Mutations in a nanobody against the RNA methyltransferase RsmG, and what each did at the interface

The most distinctive residue of this site is a phenylalanine on a strand of the target, an aromatic patch among lysines, arginines and polar side chains. The target is ribosomal RNA small subunit methyltransferase G (RsmG) from Alphaproteobacteria, possibly a single domain of it, and the binder is a nanobody. Every structure and every outcome below was computed, and nothing was measured.

Target sequence: MSNEGLFSFLDVSRETISKLNTYHSLLKQHAAHYNLVGRSTLDHVVERHFKDSAQLQKYIDPTKSLIDIGAGAGFPGLVLAMLGNTKLTLVDSVTKKVNFLKVVSRETSTEVKIIHDRVENIQGMSFDQITCRAFASLDKILTLTKDLRGKHTTYILLKGESVKKEIEDAQRCWSFTTEFHQSITDDRGVILIVKNVVAKSKKNEKNH
Starting nanobody: EVQLVESGGGLVQAGGSLRLSCVASGISLSKFLYAWYRQPPGNERDWVATIKRELEVYADSVKGRFTVSRDNAKNTLYLQMNSLEPEDTATYYCWDDRQSIWGQGTLVTVSS

The two are predicted to dock like this:
Amino acid sequence: MSNEGLFSFLDVSRETISKLNTYHSLLKQHAAHYNLVGRSTLDHVVERHFKDSAQLQKYIDPTKSLIDIGAGAGFPGLVLAMLGNTKLTLVDSVTKKVNFLKVVSRETSTEVKIIHDRVENIQGMSFDQITCRAFASLDKILTLTKDLRGKHTTYILLKGESVKKEIEDAQRCWSFTTEFHQSITDDRGVILIVKNVVAKSKKNEKNH
Amino acid sequence: EVQLVESGGGLVQAGGSLRLSCVASGISLSKFLYAWYRQPPGNERDWVATIKRELEVYADSVKGRFTVSRDNAKNTLYLQMNSLEPEDTATYYCWDDRQSIWGQGTLVTVSS
């Protein structure tokens, strides 16, 4: 399959298409680092990673700060940065993944802040929007990012069939509101929007 | 081509019950995400409940009183509303998230 038309499902500029094609090529060159094998997986990579990431743009305000925690090979964060999110930060603790993110940022002229650390070690920063894919359960995401939340922080998360149980488990320690949207890439998947996260009151348990 | 038609609204006394229906045409309900929203007079639409396969989730204000369900053979979504309160007065809308389509709404009025 040629590179022409790989991203035709997006209504974006030719410059953005060029960045996405370059990113796709770089990902193929580094496939061993990300368990991508054989030519038969190329359409799966676009559908499973690029399209999966791009659908989140509908729920993201590009004028507000955004952090992608556990960015990995750059999904969803690098795709979202190429789609116009100019206040984007990517976090990953794995050296090889951080190096790949830097290569893509440089080769596509995509400006992003890249933090090589564990997400829970980030201090003195808050974000308007937090996203991740396949990072952790909801409870763990909320716990590890507690110091990244500001007053109005929104989570935009890709979740699968376990989302109901993950919400129930998280509600043991956290209060929050939710919105659900249908994933366009996975009939079984949902996009989970989480807002108004607060720790449950000490009055309910140990206000002594 | 895809249409959602709500019905079952009306006037009910506080403490009463109503069952709303949303009949879909041009699409199968069996696997996609659908939701109920409501718009109180003079206010924005508020989310009420979502259903997708086995996922059923509710706004805190209706949890325990409202139940969302579906009948795939009739291609119909339901909202069972029990223990109704005057604050539940609103126009109720069915939402198809994949198609980004609203129904026309059905008015529920809860009198004290």

Numbering is sequential along each chain, so the nanobody numbers are not a standard antibody scheme. The phenylalanine is the target's Phe180, in a strand running from Thr177 to Gln182. Around it lie a helix with Val163, Lys164 and Ile167, a loop with Asp187 and Arg188, and another strand residue, Val190. In the starting model, the binder's Leu33 (CDR1), Leu55 and Val57 (both CDR2) all packed against Phe180. Each design below was one or more mutations made on the running best, which at first was the starting nanobody.

The first design was T50L + K52N + R53Y + R98Y, three changes in CDR2 and one in CDR3. With these made, binding to the target would probably be compromised. The binder's Lys52 had hydrogen-bonded to the target's Gln182 and to the backbone of Asp187, while packing on Arg188 and Val190. Arg53 sat near Arg188, a like charge, and Thr50 and Arg98 made only marginal contact. The new model settled on no reliable placement. Asn52 is shorter than lysine and may not have kept those contacts, but four mutations came together and none can be singled out. The starting nanobody stayed the running best.

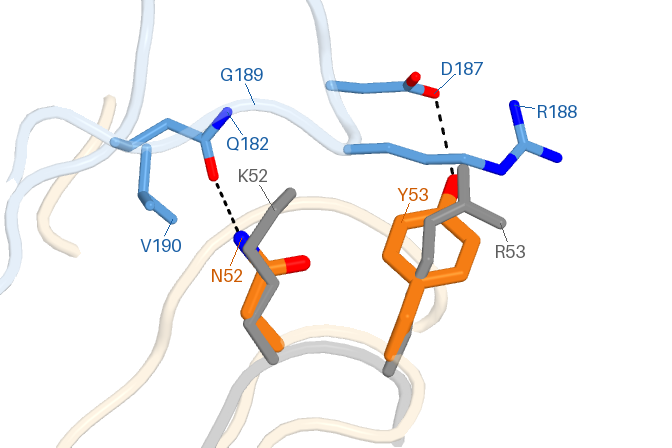
Close-up of K52N and R53Y, with the old side chains in gray, the new ones in orange and the target's Gln182, Asp187, Arg188, Gly189 and Val190 in blue. Here and below, any dashes link polar atoms that lie close in one sampled model; the description keeps to bonds found in a majority of the models.

Next came K31Q + L33M + D97V, two mutations in CDR1 and one in CDR3. Predicted effect: unfavorable for binding. Lys31 had formed a salt bridge with the target's Asp187. Leu33 had packed on Phe180, His181 and Gln182, with its backbone hydrogen-bonded to Gln182. Asp97 had hydrogen-bonded to His181 and to the backbone of Gln182. No dependable pose came back. Glutamine has no charge to pair with Asp187, and valine cannot hydrogen-bond through its side chain, so lost polar contacts are a likely reason, with the shares unknown. The running best did not change.

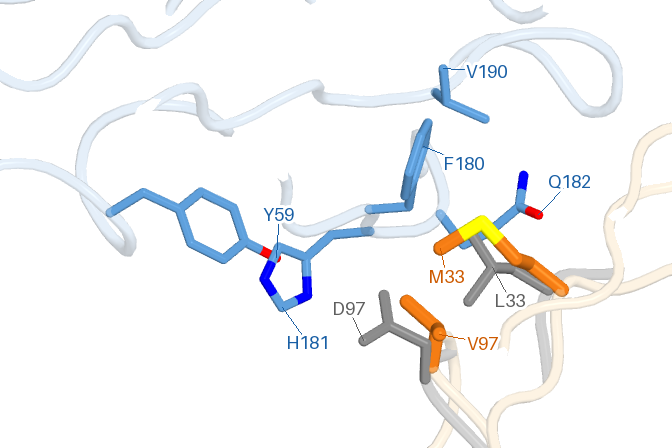
Close-up of L33M and D97V laid onto the earlier design's pose, with the target's Tyr59, Phe180, His181, Gln182 and Val190.

The third design was F32L + T50V + L55R. Introduced into the binder, this set gave an affinity that was predicted to be compromised. Phe32, in CDR1, had packed on the target's Gln182 and Asp187, and Leu55 on Val163, Lys164 and Phe180; Thr50 only grazed Phe180. The modelled complex lost its defined arrangement. L55R placed a positive charge where the neighbor is Lys164, so repulsion may have contributed, though the set doesn't separate it from the other two changes. The starting nanobody was kept.

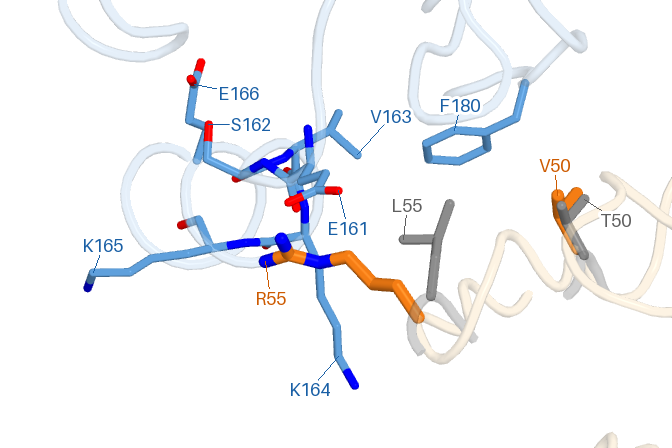
Close-up of L55R and T50V laid onto the earlier design's pose, with the target's Glu161, Ser162, Val163, Lys164, Lys165, Glu166 and Phe180.

Then came K52P + L55V + D97E + R98K. The sequence containing these was predicted to bind the target more loosely. Lys52 and Asp97 had supplied hydrogen bonds to the Gln182 region, and Leu55 had covered Val163, Lys164 and Phe180. None of this survived in a trustworthy pose. Proline has no side-chain group to replace lysine's hydrogen bonds, which may be part of the reason; D97E kept the charge but lengthened the side chain, and its own effect can't be read here. The running best stood.

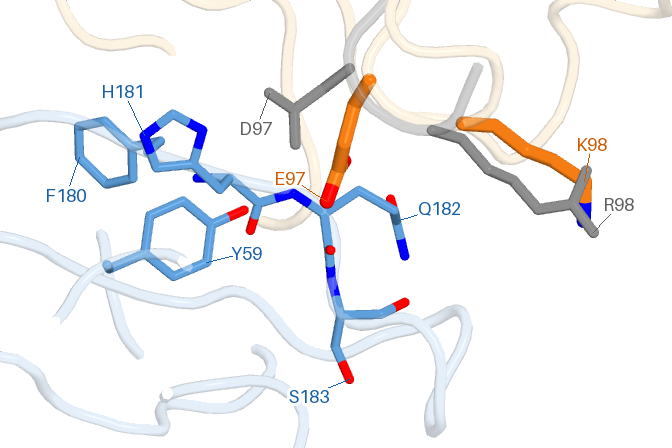
Close-up of D97E and R98K laid onto the earlier design's pose, with the target's Tyr59, Phe180, His181, Gln182 and Ser183.

A single mutation followed, F32I in CDR1. If it were made in the starting nanobody, binding would probably be compromised. Phe32 had been packing on the target's Gln182 and Asp187, and with isoleucine the model no longer gave a firm placement. Isoleucine is smaller and has no aromatic ring, so it may have covered those two residues less well in this background. The starting nanobody remained the reference.

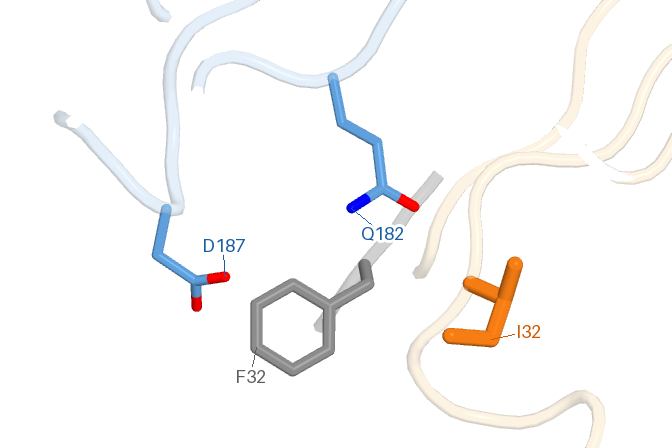
Close-up of F32I, with the target's Gln182 and Asp187.

The next design combined F32G + L33I + K52R. Predicted effect: unfavorable for binding. Phe32 and Leu33 had both lain against Gln182, with Leu33 also reaching Phe180 and His181, while Lys52 had bonded to Gln182 and the backbone of Asp187. Again the prediction could not fix the binder in place. Glycine removes the whole side chain at position 32, a plausible part of the loss, but the effects of L33I and K52R are hidden inside the group. The running best was unchanged.

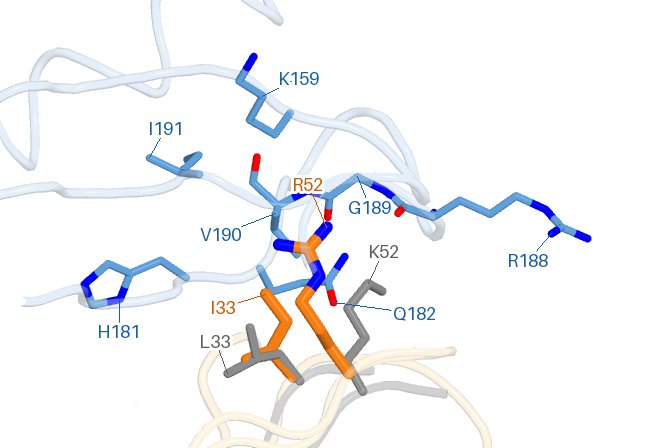
Close-up of K52R and L33I laid onto the earlier design's pose, with the target's Lys159, His181, Gln182, Arg188, Gly189, Val190 and Ile191.

D97L, in CDR3, was tried alone. Introduced into the binder, it gave an affinity that was predicted to be compromised. Asp97 had hydrogen-bonded to the target's His181 and to the backbone of Gln182, and packed on both. Leucine is similar in size but can't form those hydrogen bonds, which probably explains why the interface lost its definition. Asp97 was therefore retained in the running best.

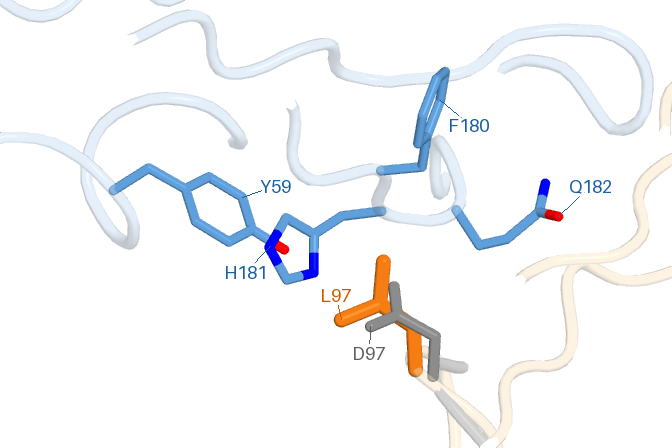
Close-up of D97L laid onto the earlier design's pose, with the target's Tyr59, Phe180, His181 and Gln182.

K52L, in CDR2, was also made alone. The sequence containing it was predicted to bind the target much more tightly. Lys52 gave up its hydrogen bonds to Gln182 and the Asp187 backbone, and Leu52 packed on Gln182 instead. Elsewhere, the binder's Trp47 and Thr50 now packed on Phe180, while Lys31 exchanged its salt bridge with Asp187 for a backbone hydrogen bond to Gln182. An apolar side chain may simply suit this spot better than a charged one beside Arg188. K52L became the running best.

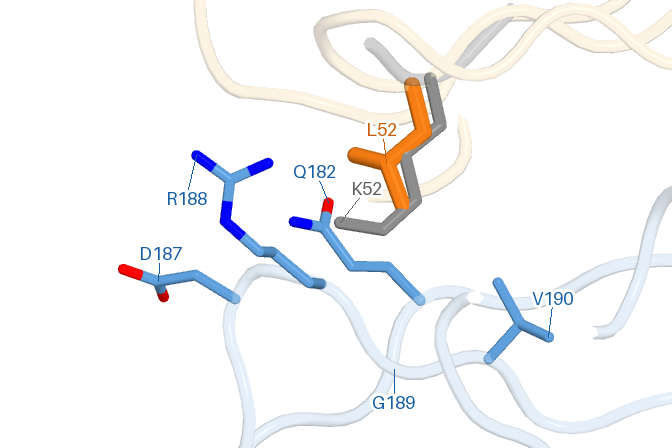
Close-up of K52L, with the target's Gln182, Asp187, Arg188, Gly189 and Val190.

On that background came L55Y, also in CDR2. If it were made, binding would probably be severely compromised. Leu55 had been packing on the target's Val163 and Lys164, and with tyrosine no credible pose was left. The bulkier aromatic ring may not have fitted there. Leu55 stayed.

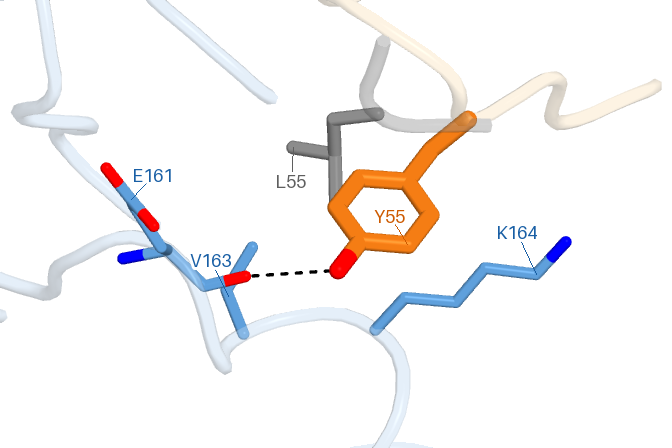
Close-up of L55Y, with the target's Glu161, Val163 and Lys164.

The next design was F32I + E54K + V57I. Predicted effect: unfavorable for binding. Here the pose held, so the contacts can be compared. Ile32 touched Gln182 as lightly as Phe32 had, and Ile57 packed on Lys164, Ile167 and Phe180 just as Val57 had. Glu54, however, had formed a salt bridge with the target's Arg188, and Lys54 made no steady contact. Swapping a negative charge for a positive one near Arg188 is the likeliest cause, though this design alone doesn't prove it. The K52L design remained the running best.

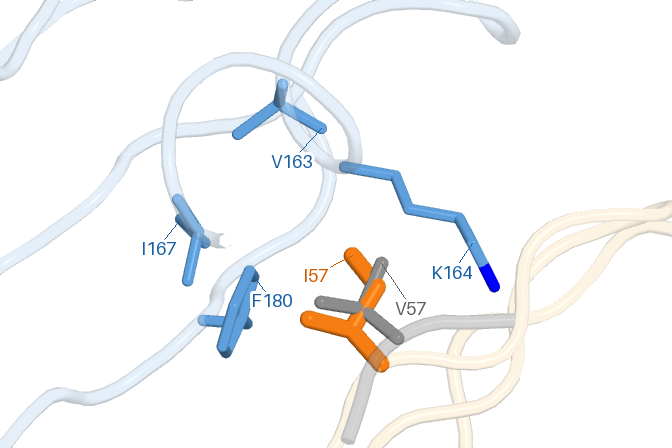
Close-up of V57I, with the target's Val163, Lys164, Ile167 and Phe180.

V57I was then made by itself. Introduced into the binder, it gave an affinity that was predicted to be conserved. Ile57 kept the contacts with Lys164, Ile167 and Phe180, while Leu55 no longer packed on Val163. Isoleucine is only slightly larger than valine and equally apolar, which fits the lack of change. It was not carried forward.

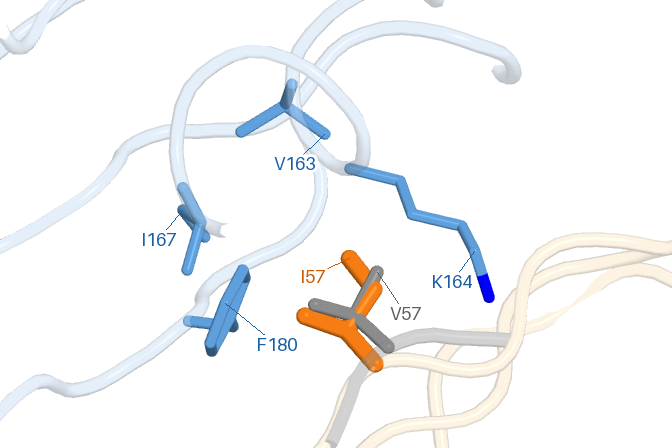
Close-up of V57I made alone, with the target's Val163, Lys164, Ile167 and Phe180.

F32I was also repeated alone, now with Leu52 present. The sequence containing it was predicted to bind the target with unchanged tightness. Phe32 made only slight contact with Gln182 in this background, so there was probably little to lose. With V57I and F32I each neutral alone, suspicion for the earlier triple falls more firmly on E54K. The running best again stayed as it was.

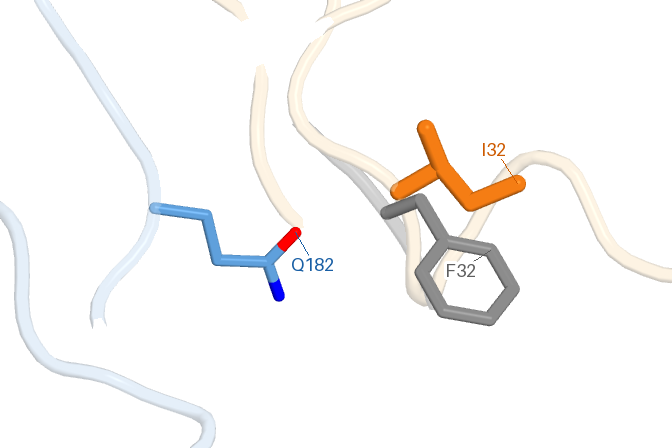
Close-up of F32I, with the target's Gln182.

The following design was F32I + V57I + R98A + S100K. If these were made, binding would probably be improved. Ile32 now packed on Gln182, and Ile57 kept its place on Lys164, Ile167 and Phe180. In the framework, Asp46 gained a hydrogen bond to the target's Thr177, as did the backbone of Trp47. Against that, the backbone hydrogen bonds from Lys31 and Leu33 to Gln182 were lost, and Lys100 came near the target's Lys58, a like charge. Position 98 had no steady contact before or after. The contacts don't settle which mutation mattered. All four were carried forward.

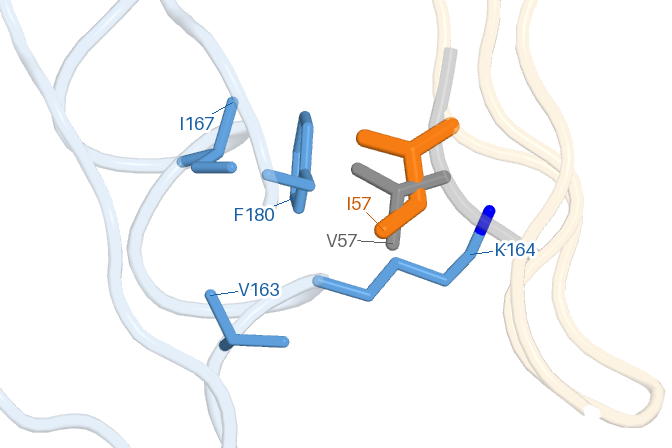
Close-up of V57I, with the target's Val163, Lys164, Ile167 and Phe180.

Next was Y34N + L55D + Q99N, one mutation in each CDR. Predicted effect: favorable for binding. Asp55 packed on the target's Lys164, as Leu55 had, and its negative charge suits that lysine, a reasonable but unisolated explanation. Positions 34 and 99 made no steady contact in either version, and Asp97 lost its hydrogen bond to His181. The three mutations joined the running best.

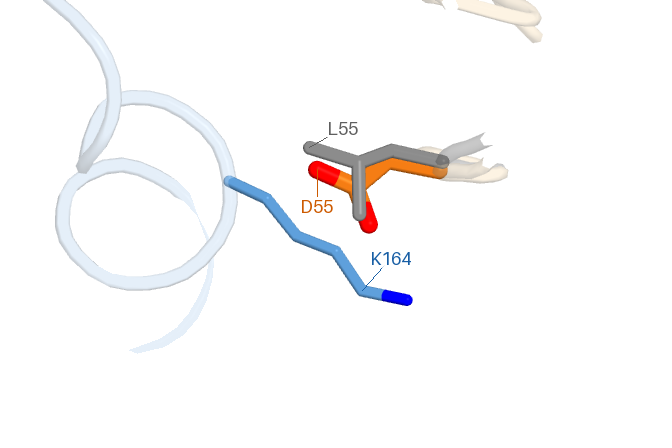
Close-up of L55D, with the target's Lys164.

L52D then returned a charge to position 52. Introduced into the binder, it gave an affinity that was predicted to be severely compromised. Leu52 had been packing on the target's Val190, and with aspartate the pose fell apart. A charged side chain is a poor match for an apolar valine, which probably accounts for it. Leu52 was kept.

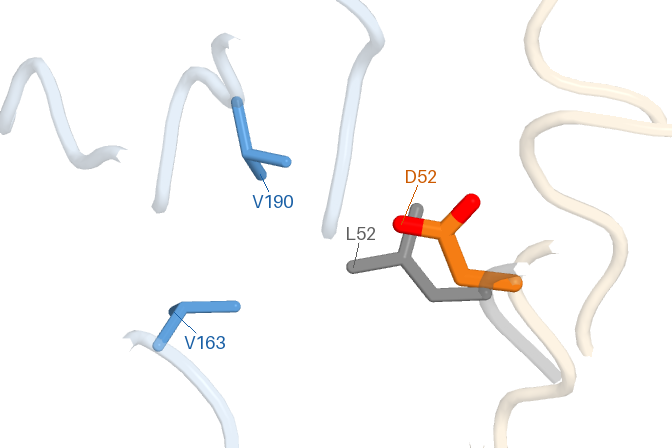
Close-up of L52D laid onto the earlier design's pose, with the target's Val163 and Val190.

The overall best was therefore the design completed by Y34N + L55D + Q99N, with a confidently modelled interface and binding predicted to be far better than the start's.

Final nanobody: EVQLVESGGGLVQAGGSLRLSCVASGISLSKILNAWYRQPPGNERDWVATILREDEIYADSVKGRFTVSRDNAKNTLYLQMNSLEPEDTATYYCWDDANKIWGQGTLVTVSS

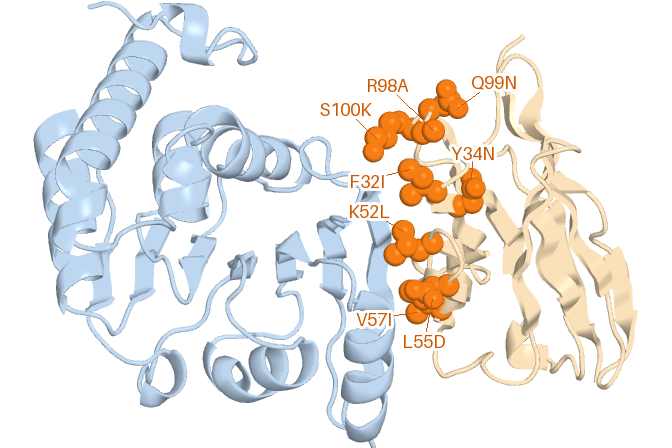
The whole final complex, with the target in pale blue, the binder in pale orange and the side chains that differ from the start as orange spheres.

What does this target want from a binder? The predictions favor an apolar cluster around Phe180, made by the binder's Leu33, Trp47, Thr50 and Ile57, with valine at 57 about as good as isoleucine. Position 52 favors leucine, next to Val190; aspartate there was strongly disfavored, and asparagine, proline and arginine appeared only in groups that did worse. Position 97 favors aspartate, which holds the backbone of Gln182. Leucine lost out there on its own, and valine and glutamate only in company.

Near Lys164, position 55 seems to accept aspartate, though that rests on a combined design; tyrosine should be avoided, and arginine is doubtful. Near Arg188, a negative charge at position 54 looks worth keeping. Position 32 depends on its surroundings: isoleucine hurt in the starting nanobody but was neutral once Leu52 was in place. At the edges, Asp46 bonds to Thr177, Asp60 pairs with Lys200, and Arg53 holds the backbone of Asp187. These look worth preserving, though only Arg53 was ever varied, and then only within a group.